Mutating a nanobody against a DUF3857 domain from Algibacter

The surface this nanobody covers takes in a short helical stretch, the side chains of several strands and a pair of loops, mixing aromatic residues with charged ones. It belongs to a DUF3857 domain-containing protein from Algibacter, and the sequence here may be just one domain of that protein. All the structures and binding outcomes below are computed predictions, and none has been measured.

Target: MKLTSLLLTLCFSLTVFAQDYHFGKVSKEELQEKFNPLDSSASATYLYKYRKSFYEYVEPSGFRLVTEVHERIKIYNQEGFDYATKTNRLSTSGGSDEEIRNLKAYTYHLVNGKVEETKLSKDGIFKTELSKYTNEYKFTMPDIKPGCIVEYKYRVNSPIYI

Starting nanobody: QVQLQESGGGLVMTGGSLRLSCAVSGRTYSVGYIAWFRQAPGKEREFVSGMMWPKGKTYSADSVKDRFTISRDKTKNTVYLQMNSLKPEDTAVYYCAASLSAGAKGRRSPSYYYYWGQGTQVTVSS

Co-folded model of the target and the binder:
Amino acid sequence: MKLTSLLLTLCFSLTVFAQDYHFGKVSKEELQEKFNPLDSSASATYLYKYRKSFYEYVEPSGFRLVTEVHERIKIYNQEGFDYATKTNRLSTSGGSDEEIRNLKAYTYHLVNGKVEETKLSKDGIFKTELSKYTNEYKFTMPDIKPGCIVEYKYRVNSPIYI
Amino acid sequence: QVQLQESGGGLVMTGGSLRLSCAVSGRTYSVGYIAWFRQAPGKEREFVSGMMWPKGKTYSADSVKDRFTISRDKTKNTVYLQMNSLKPEDTAVYYCAASLSAGAKGRRSPSYYYYWGQGTQVTVSS
């Protein structure tokens, strides 16, 4: 195999995998997909799954760990519906609690050839105390149907205990 | 995933009362809505009363809201339909249904619900 042929194949592969996913830019093509071509038995597929953690300084309390989450999930059938419920366990420590901020979440459908969206409302958000050290933050997406796409983003702010 | 089993149907006289039960089992942590539907002979399945499962808020069809009350026992994972002042036009097969969606739009439509019980017959005689 010649080096030039290998280089071209690698460049093509890198450009395909470097594609950005903009929140809310769900296409007709994503909604029209009937099955995962890499696994035709999949009930759901992560079209995009992003998680990044970093420290930020906040006056006057100091540093905290921030985790940003953005996920887009194609749900093919009824057995995939559980992917439309996201659960986070948040630590609690005497007024220094983990918290979820900036939650945005939408369910997308193809209706008469058009992309339609349904926004997650407060009615779909559930906060439960599991113990004195742990809260559960759960959200359930609206309007789940076979072939829909769910997309959400949020940040988790974590106090630092070093 | 979610299984539903109705019970409590039967024959009752006009003006009487009946309580239906719906036992909910399986992966119930993802359930958004549970609702009662009914289907009379020769008619389409119609919405009766429903509940947003995690929070317990209820909603009912206008035709029954003064006579029927939906309630739950979360410790038994059971939903009830109390039917009072029954009329012959209430005669139908009553179905319990569940949806994993949390949004309110479309929750009165049978197509919103992907999990169904087998139904229980209610007959109201004069």

Numbering runs sequentially along each chain and follows no antibody scheme. In the starting model, the binder's CDR1 lies against target D82 and K138, and CDR2 meets the target from K122 to F126. CDR3 reaches from the helix at Q78 and F81 across to the segment from T140 to P146. Each round mutates the current lead, the best design so far, and is compared with it.

Round 1. The mutation is Y to G at position 114 in CDR3. The tyrosine lies against target Q78, F81, K145 and P146, and its backbone hydrogen-bonds to Q78. The predicted effect is that binding gets much weaker, and the starting design remains the lead. The variant has no reliable docked arrangement from which to read contacts. Presumably glycine removes a side chain that spans helix and loop, and loosens the backbone as well.

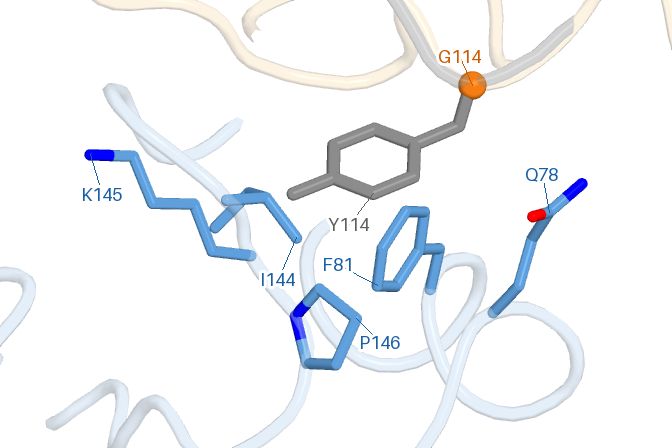
Y to G at position 114, laid onto the earlier design's pose near target Q78, F81, K145 and P146, with the old side chain gray, the new one orange and target residues blue. Dashes in these pictures mark polar contacts in a single prediction; the description keeps to bonds found in a majority of the models.

Round 2. Next is S to N at position 101 in CDR3, where the serine rests on target D143 and hydrogen-bonds to the backbone of D143 and I144. The predicted outcome is a large loss of affinity, so the serine stays. Again the binder cannot be placed with confidence. A short hydroxyl can tuck close to a loop's main chain, and the longer amide probably cannot fit the same way.

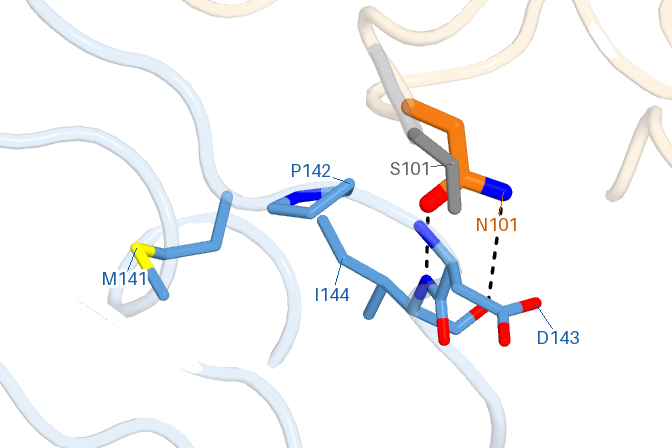
S to N at position 101, beside target M141, P142, D143 and I144.

Round 3. This round pairs M to F at position 52 in CDR2 with R to Y at position 108 in CDR3. M52 sits against target D123 and F126, while R108 has no persistent contact. Following these mutations, the binder is expected to hold the target less tightly, and neither is kept. The model settles on no dependable complex. A rigid ring may crowd the space beside D123, but the loss could just as well come from position 108.

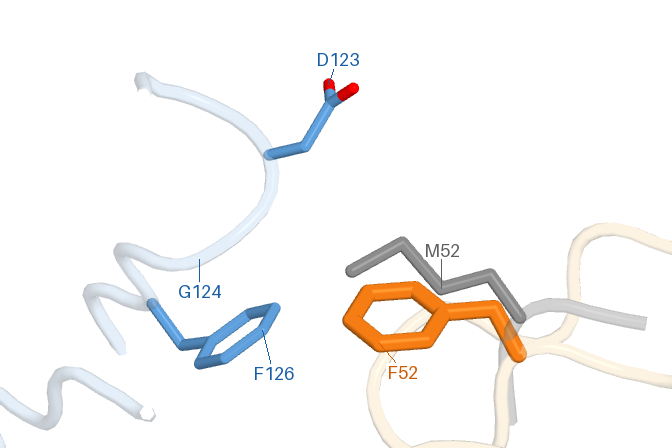
M to F at position 52, near target D123, G124 and F126.

Round 4. The mutation is S to Y at position 30 in CDR1, replacing a serine that hydrogen-bonds to target D82. In the prediction, this makes the nanobody a far more potent binder, and the variant becomes the current lead. Y30 gives up the hydrogen bond and lies across D82 and T85. Its neighbor Y29 gains a hydrogen bond to target T87 and packing against E136. The broad ring seems to fill the junction of helix and strand, helping CDR1 to settle along the target.

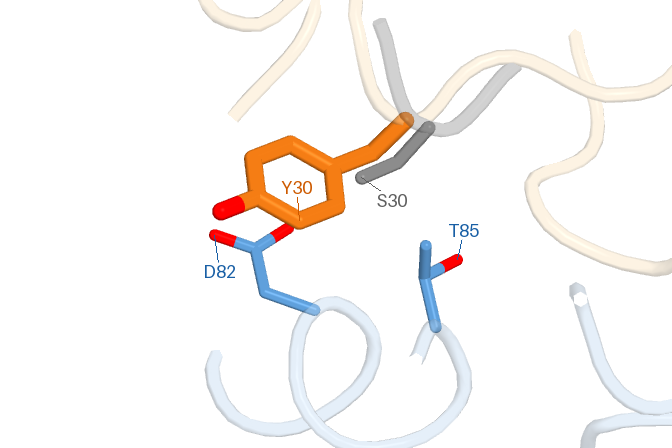
S to Y at position 30, with target D82 and T85.

Round 5. Here it is Y to H at position 33, a CDR1 residue with no lasting hold on the target. It would seem from the model that this leaves affinity much lower, and the tyrosine is retained. The histidine makes no steady contact either, and the binder's M52 comes away from target F126. The tyrosine may support the neighboring loops, but the contacts do not account for so large a loss.

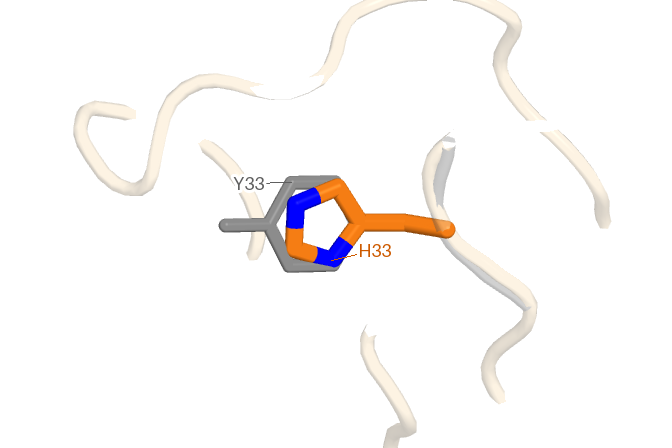
Y to H at position 33, with no target residue close enough to draw.

Round 6. The mutation is S to D at position 109 in CDR3, another residue without a consistent target contact. Binding is predicted to get much weaker, so the lead is unchanged. The aspartate does not engage the target, yet the interface shifts. Binder Y112 now leans on target D143 and K145, while R27 loses its packing on D82, M52 leaves F126, and A102 loses its backbone hydrogen bond with M141. The new charge may reshape CDR3 and disturb how the whole binder sits.

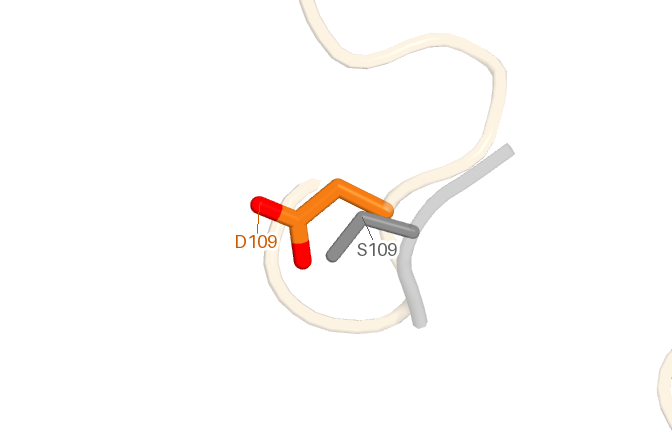
S to D at position 109, with no target residue near enough to show.

Round 7. Now comes M to N at position 52, where the methionine rests against target D123 and F126. The predicted outcome is a gain of affinity, and N52 joins Y30 in the current lead. The asparagine trades that packing for a hydrogen bond to the backbone of D123. This edge of the target loop apparently suits a compact polar partner better than a hydrophobic one. That would fit the phenylalanine in round 3, although a second mutation clouds that result.

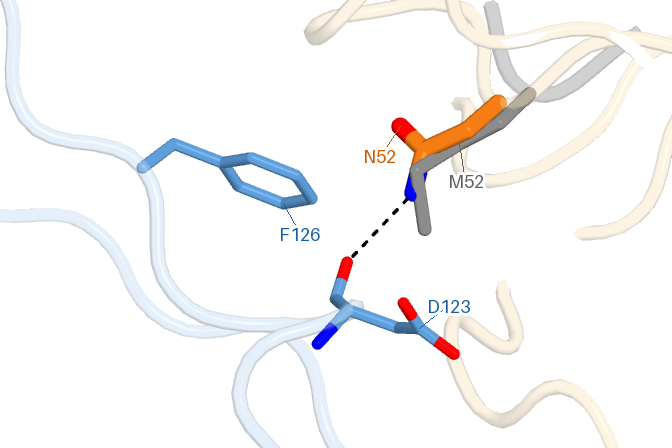
M to N at position 52, next to target D123 and F126.

Round 8. The mutation is L to Y at position 100 in CDR3, where the leucine meets target F81. Following this change, the binder is expected to hold the target about as tightly as the current lead, which keeps its leucine. The tyrosine touches both F81 and D82. However, binder R27 loses its packing on D82, and Q1 loses a hydrogen bond to the backbone of target E79. The gains and losses may simply cancel.

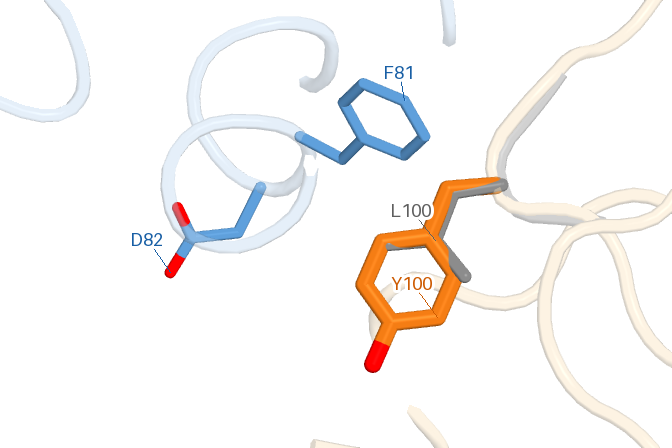
L to Y at position 100, alongside target F81 and D82.

Round 9. Next is K to M at position 55 in CDR2. The lysine lies on target F126 and hydrogen-bonds to the backbone of K122 and I125. The mutation is predicted to make the binder far less potent, and it is dropped. Methionine keeps the F126 contact but loses the hydrogen bonds, and a new bond from binder Y115 to the backbone of target Q78 does not compensate. Methionine mimics lysine's aliphatic stem, so the missing piece is probably the ammonium group, a good donor to backbone carbonyls.

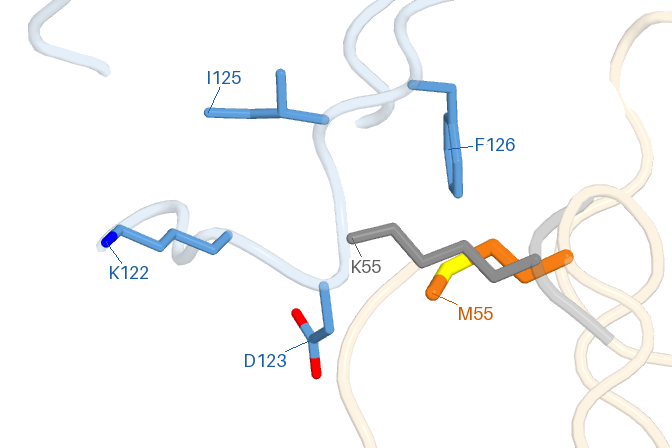
K to M at position 55, among target K122, D123, I125 and F126.

Round 10. The mutation is Y to E at position 114, where the tyrosine now covers target Q78, F81 and P146 and keeps its backbone bond to Q78. The model suggests that this leaves affinity lower, so Y114 stays. Glutamate still touches Q78 and F81 but loses P146 and the backbone bond, while binder Y115 picks up a hydrogen bond to Q78. Together with the glycine result, this suggests that the site needs a broad, largely nonpolar side chain, which glutamate's stem only partly supplies.

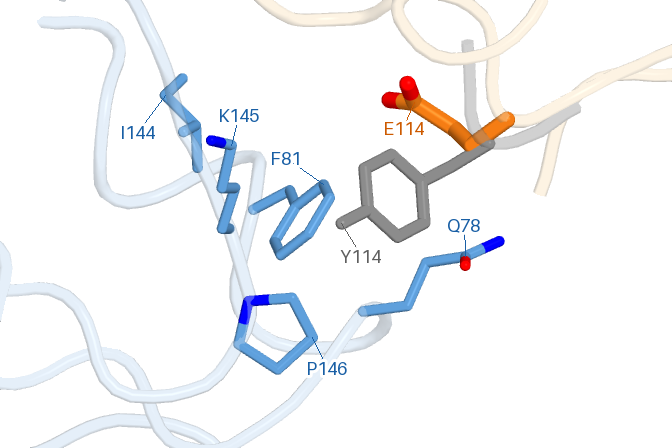
Y to E at position 114, near target Q78, F81 and P146.

Round 11. Here it is P to Y at position 54 in CDR2, where the proline sits against target F126. The computed effect is that binding gets much weaker, and the lead stands. The tyrosine still meets F126 and adds both packing and a hydrogen bond with target K138, so the contacts do not explain the loss. Proline's restraint on the backbone may be what holds this turn in shape.

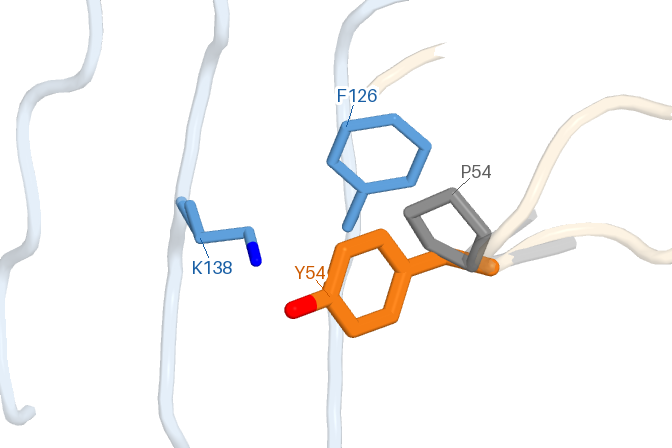
P to Y at position 54, with target F126 and K138.

Round 12. This round combines Y to Q at position 30 with K to Y at position 55. Y30 covers target D82 and T85, while K55 lies on F126 and bonds to the backbone of K122 and I125. The predicted outcome is a large loss of affinity, and neither mutation goes forward. No trustworthy binding geometry emerges. The pair removes both the CDR1 ring and the CDR2 ammonium group, and their shares of the loss cannot be separated.

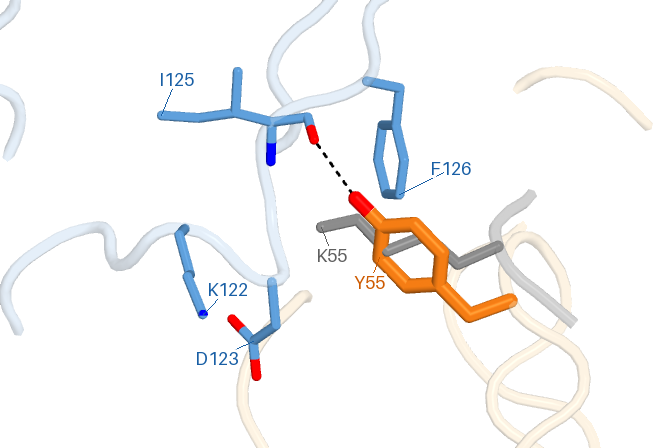
K to Y at position 55, beside target K122, D123, I125 and F126.

Round 13. The mutations are G to V at position 32 in CDR1 and A to N at position 104 in CDR3. G32 has no regular contact, and A104 only grazes target D123. With both changes, the binder is expected to hold the target more tightly, and both enter the current lead. V32 nestles against target F126 and T140, while N104 still just brushes D123. Binder Y33 gains a hydrogen bond to D123, S101 packs against D143, and A102 forms a main-chain hydrogen bond with D143. Valine filling a gap over the strands is a plausible explanation, but neither mutation is tested alone.

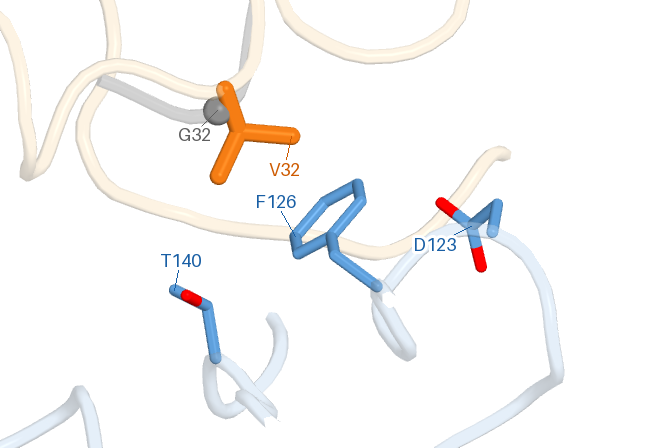
G to V at position 32, near target D123, F126 and T140.

Round 14. P to Y at position 54 is tried on the lead that now carries V32 and N104, with the proline still resting on target F126. In the prediction, it makes the binder less potent, and the proline is kept. As before, the tyrosine touches F126 and K138 and hydrogen-bonds to K138. Seeing a loss in both backgrounds supports the idea that proline's shape matters more than the added contacts.

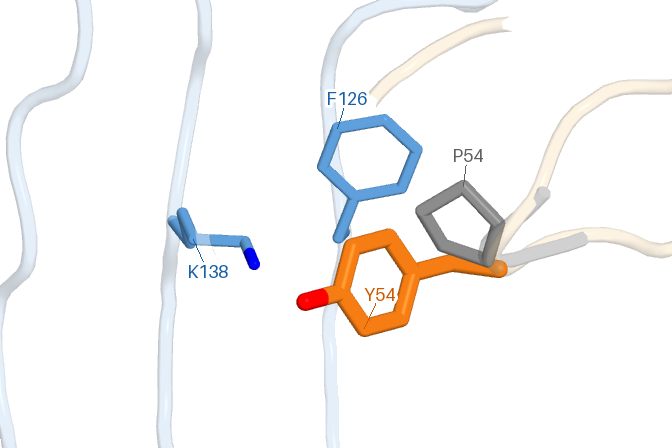
P to Y at position 54 in the updated lead, with target F126 and K138.

Round 15. The mutation is K to Y at position 55, this time alone. The lysine lies against target D123 and F126 and bonds to the backbone of K122 and I125. It would seem that the change leaves predicted affinity lower, so K55 remains. Tyrosine keeps the F126 packing and the I125 bond but loses K122 and D123, although the backbone of binder N104 gains a hydrogen bond to D123. As with methionine, a neutral side chain probably cannot engage this loop as fully as lysine's charged tip.

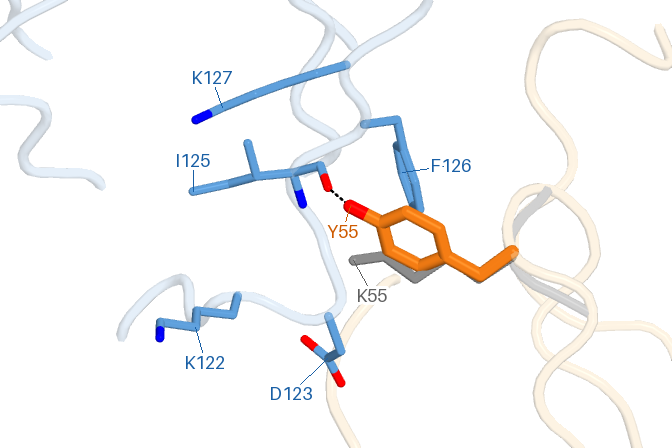
K to Y at position 55, with target K122, D123, I125, F126 and K127.

Round 16. The mutation is Y to K at position 30, where the ring lies over target D82 and T85. The predicted effect is that binding gets much weaker, and the lysine is not adopted. It touches both of those residues and hydrogen-bonds to the backbone of D82, but shows no salt bridge to the acid. Given the starting serine's result too, the site appears to reward a broad, rigid face more than a hydrogen bond or an opposite charge.

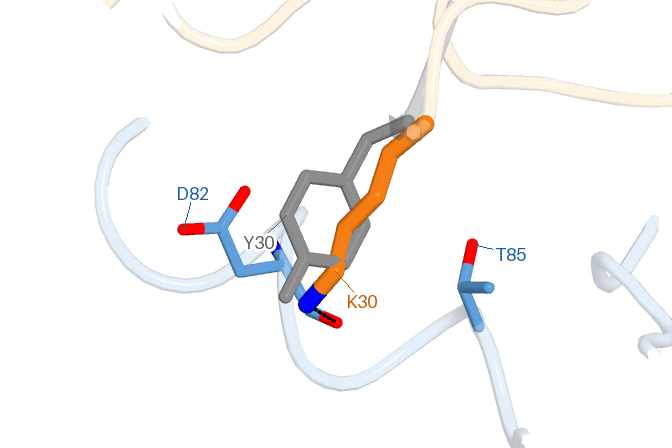
Y to K at position 30, against target D82 and T85.

The best design overall is the one from round 13, with Y30, V32, N52 and N104 as its differences from the start. It is predicted to bind far better than the starting nanobody, and its interface is modelled with confidence.

Final nanobody: QVQLQESGGGLVMTGGSLRLSCAVSGRTYYVVYIAWFRQAPGKEREFVSGMNWPKGKTYSADSVKDRFTISRDKTKNTVYLQMNSLKPEDTAVYYCAASLSAGNKGRRSPSYYYYWGQGTQVTVSS

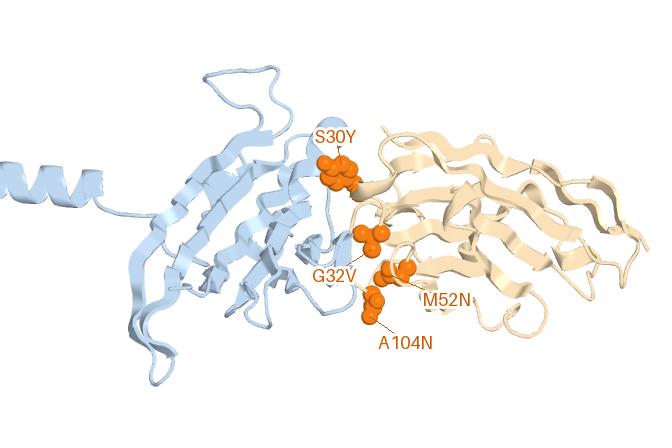
The whole final complex, with the target pale blue, the binder pale orange and the side chains that differ from the start as orange spheres.

Around this target's helix, the predictions favor aromatic side chains: binder Y30 over D82 and T85, and Y114 across Q78, F81 and P146. Leucine and tyrosine do about equally well at position 100, beside F81. Binder R27 makes a salt bridge with D82 and Y29 reaches the strands at T87, E136 and K138, though neither position is mutated here.

At the target's loops, the predictions favor polar groups that fit against the main chain. These are the binder's compact N52 at D123, its long, charged K55 at K122 and I125, and its small S101 at I144, with the backbone of A102 bonding to M141 and D143. Target F126 is covered by binder P54 and V32, the valine being supported only together with N104.

The predictions disfavor losing the ring at binder position 30 or 114, enlarging S101, replacing K55 with a neutral residue, or swapping P54 for tyrosine despite the extra contacts. They also disfavor histidine at 33 and aspartate at 109, both costly at positions that had no steady target contact when they were mutated.